The binder covers a largely helical surface of an Hpt domain-containing protein from unclassified Lachnospiraceae, where a hydrophobic patch is bordered by mostly acidic side chains.

Target sequence: MTLREFYDKNGSLDSMMATIPSEAAILRLLGMLTKDETLEELKNAVEANDAPLAFRAAHTLKGTLMNLQITGVQKKASDVTEALRNASSVDEAAMLLPILEEDYHDMMEDLKELLASSAS

Starting sequence of the 66-residue minibinder: MSKKEKKLKKLRETLEKIGKGDVESAKKEISPFFSKFAQKKILKAPKKDAENLIKITVKVYEEELN

The two are predicted to dock like this:
């Protein structure tokens, strides 16, 4: 999988290059995403029914995906963020979370394939 | 049928079973889709509230699939 193929499925390479005009730098930033724990933090906060903590994790994840121009998954993270904004419970977010996890997982499988191809 | 189309079909069937009062069948169908927390919220809620929770998920799949 090439960097272009990754972004054709998951976002916008043109937008990412406009911000960081270096494929090598983009690949390094994407590599950092494989170590990111923010989705796990969101899942744990929802399980604990901690809406303020879940909001902060969702907002952070949304921001990370936006900065990397991973717009498909970012939309799902935004939906979870809005469900948690000033929320008294995590119930709506808990119904949206499986969809975010599914799309994040599919993107992460593509990313792992991209990074494996680029390490050569 | 796509993976998301299959999930939407099953979620719609789950809504029908909750509407009919068939909670035990609904429980089996939600467990692969939802976390333990979300499953508890759905199964402990009054029937109308349980349906409304599942409809949040259904609406997102419907928007993606048109």
């Amino acid at each position: 999988m090439t960097l272009r193929e990754f972004y054709d499925k998951n976002g916008s390479l043109d937008s990412m290059m406009a911000t960081i005009p270096s494929e090598a730098a983009i690949l390094r930033l994407l590599g950092m995403l494989t170590k990111d724990e923010t989705l796990e933090e969101l899942k744990n906060a929802v399980e604990a029914n901690d809406a303020p903590l879940a909001f902060r994790a969702a907002h952070t994840l949304k921001g990370t995906l936006m900065n990397l121009q991973i717009t498909g998954v970012q939309k799902k993270a935004s939906d979870v963020t809005e469900a948690l904004r000033n929320a008294s419970s995590v119930d709506e977010a808990a119904m949206l979370l499986p969809i975010l996890e599914e799309d994040y997982h599919d993107m992460m499988e593509d990313l792992k394939e991209l990074l494996a191809s680029s390490a050569s | 049928m796509s993976k998301k189309e299959k999930k939407l079909k099953k979620l719609r069937e789950t809504l029908e079973k909750i509407g009919k009062g068939d909670v035990e069948s609904a429980k089996k169908e939600i467990s692969p889709f939802f976390s333990k927390f979300a499953q508890k919220k759905i199964l402990k809620a009054p029937k109308k509230d349980a349906e409304n929770l599942i409809k949040i998920t259904v609406k997102v799949y419907e928007e993606e699939l048109n």

The target's Met95, Leu96, Pro98 and Ile99 form the patch, with Glu47, Asp91, Glu92, Glu102, Asp103, Asp106 and Lys76 around it. All structures and binding effects here are computed estimates that would need experimental confirmation. Substitutions are always in the binder, and the starting design is the first lead.

## Mutant 1

My guess from the model is that Ile54Leu weakens binding. Ile54, in helix 4, has no steady target contact, and leucine only grazes the target's Met95. Elsewhere, the binder's Lys3, Ala38 and Val60 gain contacts with Glu102, Ala94 and Leu96 respectively, so the contacts do not explain the decline.

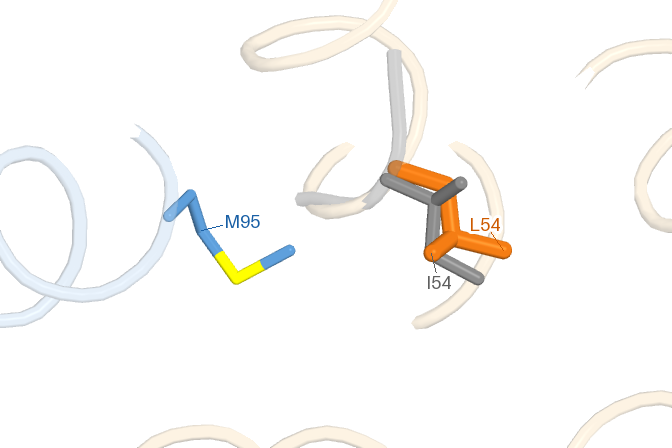
Ile54Leu beside the target's Met95, with the old side chain gray, the new one orange and target residues blue. Throughout, dashed lines are the polar contacts of just the one model drawn; the text goes by what most predictions agree on, which may be fewer bonds.

## Mutant 2

The sequence containing Ala38Ile is predicted to bind far more loosely than the current lead. Ala38, in helix 3, lightly brushes the target's Ala94 and Met95. With isoleucine there is no reliable docking, perhaps because a branched side chain cannot fit where a methyl group sits.

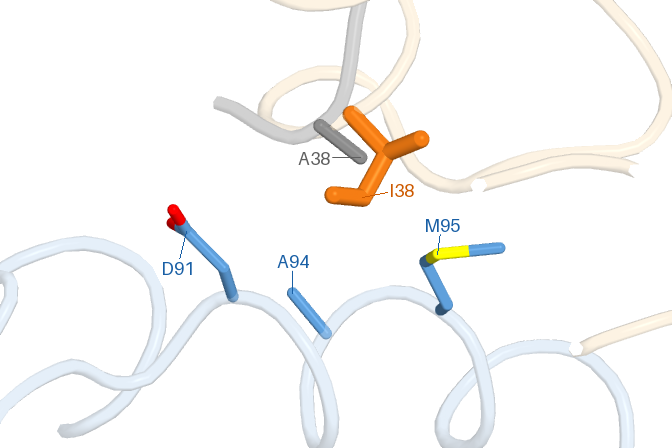
Ala38Ile with the target's Asp91, Ala94 and Met95.

## Mutant 3

Against the target, Lys4Leu + Phe34Ala + Ala38Phe is predicted to perform far worse than the current lead, with no dependable binding mode. The mutant gives up Lys4's salt bridge to the target's Asp103, removes the loop ring resting on Met95 and Pro98, and enlarges position 38. Any of these could be responsible.

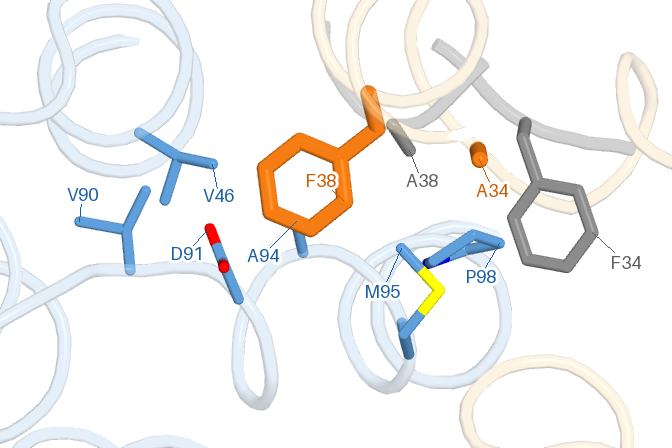
Ala38Phe and Phe34Ala, laid onto the earlier pose, near the target's Ala94, Met95 and Pro98.

## Mutant 4

The computed effect of Lys7Phe on binding is a large reduction. Lys7, in helix 1, lies against the target's Glu102 and forms a salt bridge with it. The mutant finds no convincing placement, plausibly because an uncharged ring is a poor partner for that carboxylate.

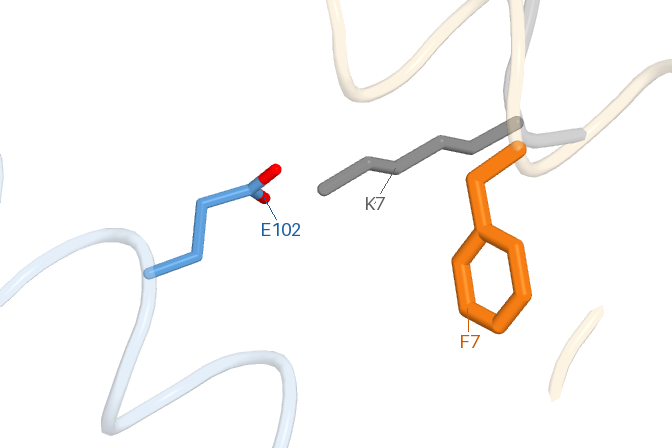
Lys7Phe, laid onto the earlier pose, beside the target's Glu102.

## Mutant 5

I expect Lys7Thr + Lys41Tyr + Glu64Leu to weaken binding greatly. The original residues form salt bridges with the target's Glu102, Asp91 and Lys76 respectively, and every replacement is neutral. The model cannot place this mutant with confidence. Lost charge pairing is a likely cause, though the individual costs cannot be separated.

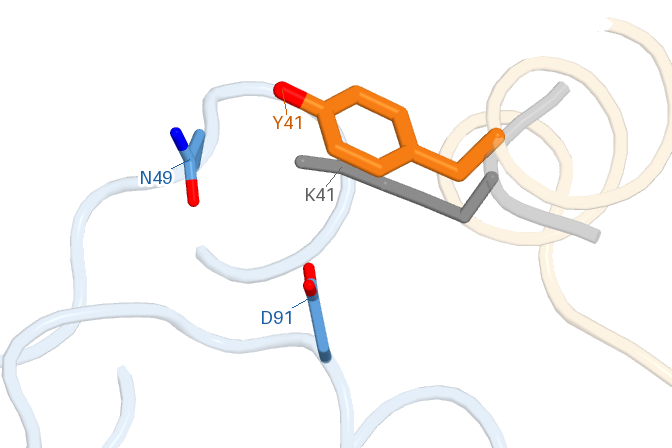
Lys41Tyr, laid onto the earlier pose, with the target's Asn49 and Asp91.

## Mutant 6

With Glu64Asn, the binder is modelled to hold the target far more loosely. Glu64, in helix 4, pairs with the target's Lys76 while sitting near the like-charged Asp103. A neutral amide should relieve that repulsion, yet no trustworthy complex emerges, suggesting that the salt bridge matters more.

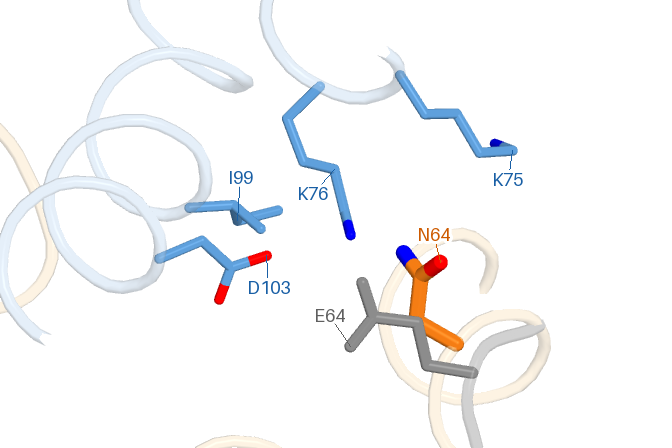
Glu64Asn, laid onto the earlier pose, near the target's Lys76, Ile99 and Asp103.

## Mutant 7

The Thr57Ile mutant performs far worse than the current lead in the prediction. Thr57, in helix 4, hydrogen-bonds to the backbone of the target's Met95 and touches Ile99. Isoleucine keeps the branched shape but adds bulk and lacks the hydroxyl; either could explain why its docking is unresolved.

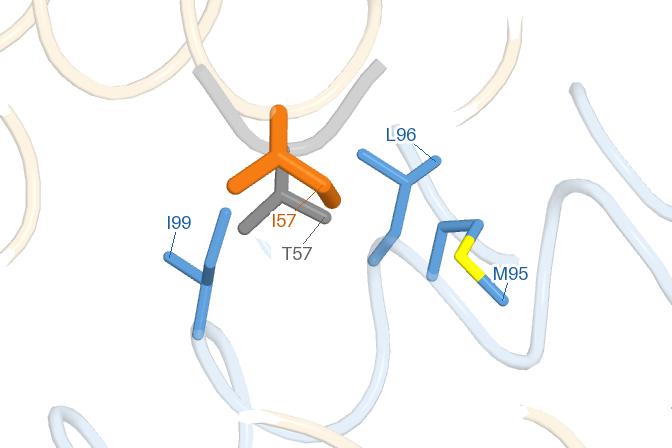
Thr57Ile with the target's Met95, Leu96 and Ile99.

## Mutant 8

Judged against the current lead, Ala38Tyr brings a large reduction in predicted binding. Alanine's light touch on the target's Ala94 and Met95 gives way to no credible pose. As with isoleucine, I infer that the side chain is too large.

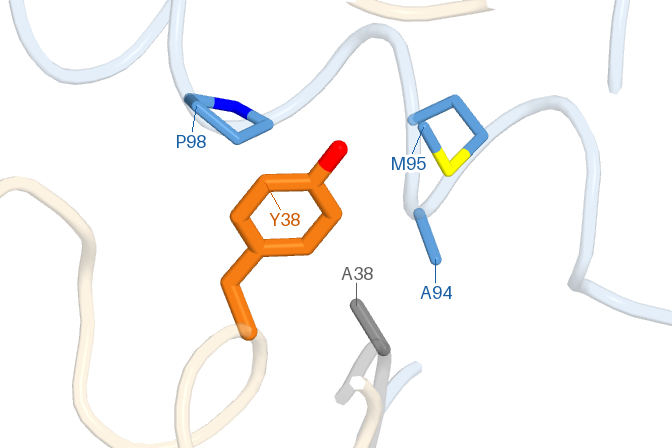
Ala38Tyr with the target's Ala94, Met95 and Pro98.

## Mutant 9

My estimate is that Pro46Ser + Leu53Met + Val60Ile weakens binding sharply. Pro46 sits in a loop without steady target contact. In helix 4, Leu53 meets the target's Met95, and Val60 meets Lys76 and Ile99. The mutant has no settled placement, which might reflect a looser loop or crowding over the patch.

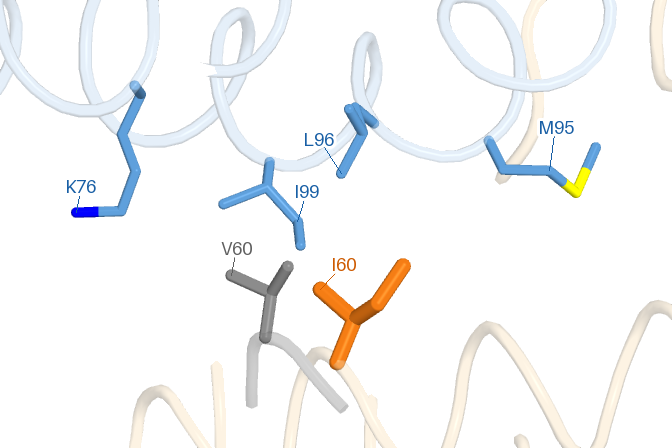
Val60Ile with the target's Lys76, Met95, Leu96 and Ile99.

## Mutant 10

The sequence containing Glu64Asp is predicted to bind far more tightly and becomes the current lead. Aspartate keeps the salt bridge to the target's Lys76, remains near Asp103, and now nestles against Lys76 and Ile99. The binder's Ser35 and the Phe37 backbone gain hydrogen bonds to Glu47, and Phe37 reaches Asp91, while Thr57 loses contact with Ile99.

A shorter acid may let the binder seat more closely. Since the similarly sized asparagine fares badly, charge appears to matter along with length.

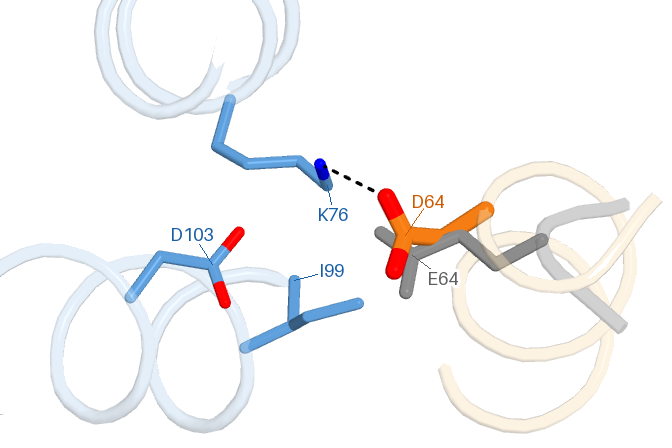
Glu64Asp with the target's Lys76, Ile99 and Asp103.

## Mutant 11

Against the target, Val60Ala is computed to outperform the current lead, and it is carried forward. Valine in the Asp64 design presses on the target's Leu96 and Ile99, whereas alanine only skims them. The binder's Ser35 also loses its bond to Glu47, and Phe37 its contact with Asp91. These losses do not explain a gain, though a smaller residue might ease crowding.

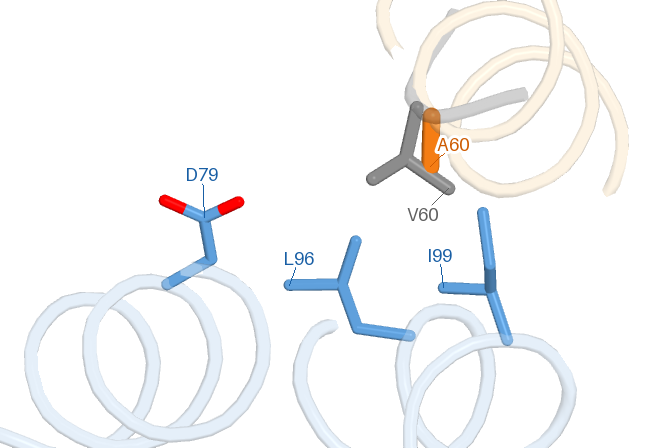
Val60Ala with the target's Asp79, Leu96 and Ile99.

## Mutant 12

The modelled effect of Phe34Tyr + Ser35Val + Asp64Pro is a steep reduction in binding, with no reliable complex. Phe34 covers the target's Met95 and Pro98, while Ser35 currently has no steady contact. Proline removes the charge paired with Lys76 and could distort helix 4, but the loop substitutions may also contribute.

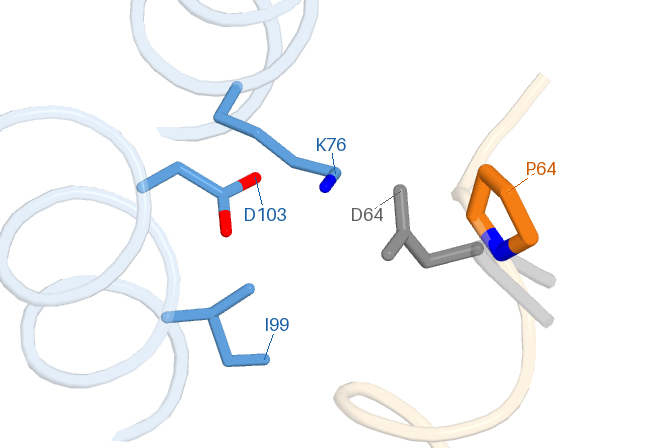
Asp64Pro, laid onto the earlier pose, with the target's Lys76, Ile99 and Asp103.

## Mutant 13

My guess from the prediction is that Leu53Ser weakens binding. Both leucine and serine touch the target's Met95, so the contact itself survives. A small polar side chain probably shields the greasy methionine less well.

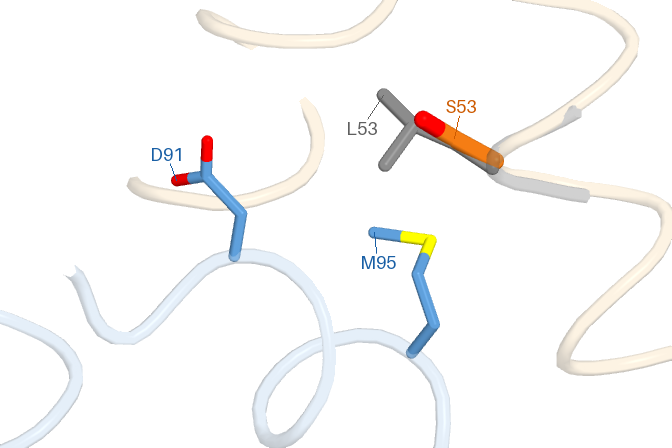
Leu53Ser with the target's Asp91 and Met95.

## Mutant 14

The sequence containing Lys3Arg + Phe37Tyr + Val58Ala is expected to bind more tightly and becomes the current lead. Arg3 keeps lysine's salt bridge to the target's Asp106 and also lies against Glu102, pairing with its charge. Tyr37 retains phenylalanine's packing on Glu47, Asn49, Val90 and Ala94, adding contact with Asp91 and hydrogen bonds to Asn49 and Asp91. The binder's Ser35 regains its bond to Glu47, while position 58 has no steady contact before or after.

A broad guanidinium group and a phenolic hydroxyl both suit this polar rim, but no mutant isolates either contribution.

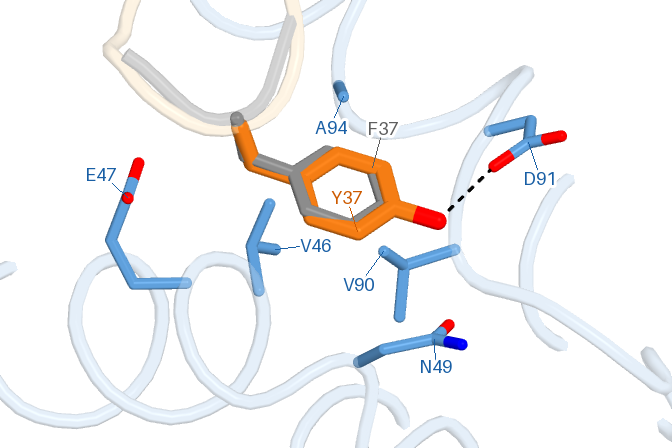
Phe37Tyr with the target's Glu47, Asn49, Val90, Asp91 and Ala94.

## Mutant 15

The Ala38Trp mutant is predicted to perform far worse than the current lead. Ala38 now rests against the target's Met95, and the bulky indole leaves the docking undetermined. This fits the inference that position 38 has little spare room.

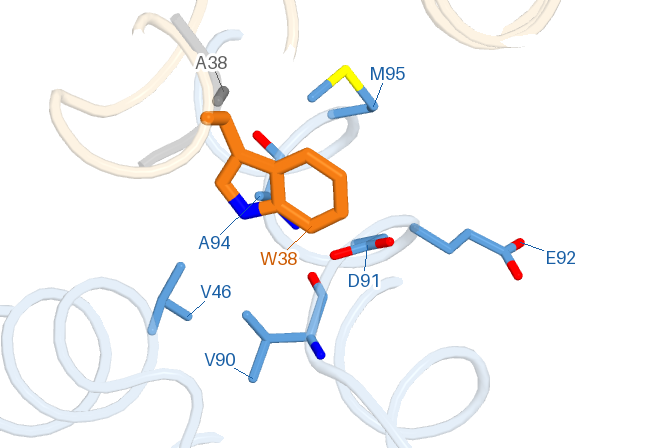
Ala38Trp, laid onto the earlier pose, near the target's Asp91, Ala94 and Met95.

## Mutant 16

The computed effect of Phe33Tyr + Ile56Val + Tyr61Glu on binding is a large reduction, without a convincing pose. Phe33 touches the target's Pro98, Ile56 spans Glu92, Met95 and Leu96, and Tyr61 lies on Ile99 while hydrogen-bonding to Glu102. Valine offers less packing surface and glutamate could repel Glu102, but the cause remains unassigned.

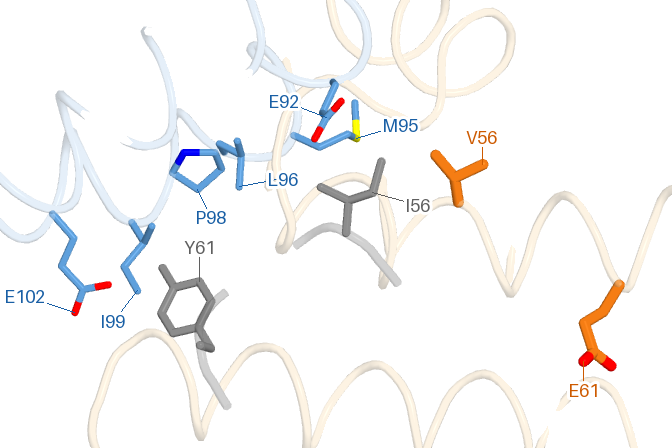
Ile56Val and Tyr61Glu, laid onto the earlier pose, near the target's Met95, Leu96, Ile99 and Glu102.

## The final design

The best design is mutant 14, carrying Lys3Arg + Phe37Tyr + Val58Ala + Val60Ala + Glu64Asp. It is predicted to bind far better than the start, with a confidently modelled interface.

Final sequence: MSRKEKKLKKLRETLEKIGKGDVESAKKEISPFFSKYAQKKILKAPKKDAENLIKITAKAYEEDLN

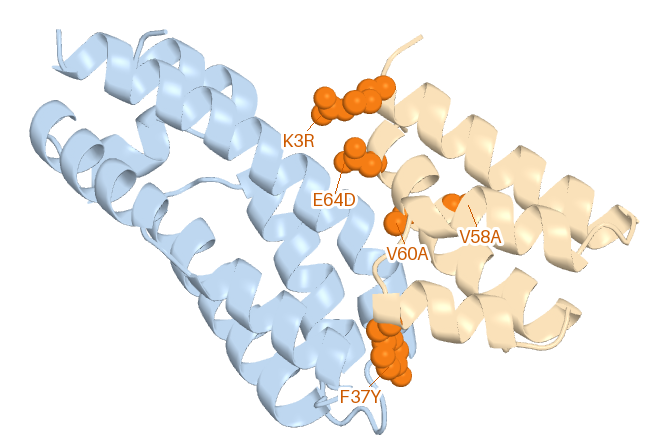
The final complex, with the target pale blue, the binder pale orange and side chains that differ from the start as orange spheres.

## What this target wants

The predictions favor hydrophobic cover for the target's Met95, Leu96, Pro98 and Ile99, supplied by the binder's Phe33, Phe34, Ile42, Leu53, Ile56 and Tyr61. Within that cover, they prefer alanine at positions 38 and 60, and Thr57 bonded to the Met95 backbone.

At the rim, they favor complementary charges: the binder's Arg3, Lys4 and Lys7 facing Glu102, Asp103 and Asp106, Lys41 facing Asp91, and the short acid Asp64 facing Lys76. Tyr37 offers both a ring and hydrogen bonds near the target's Asn49 and Asp91, though its support comes from a combined mutant.

The predictions argue against bulk at binder position 38, loss of charge at 7 or 64, isoleucine at 57, serine at 53 and leucine at 54. Added contacts alone are an unreliable guide to predicted binding on this surface.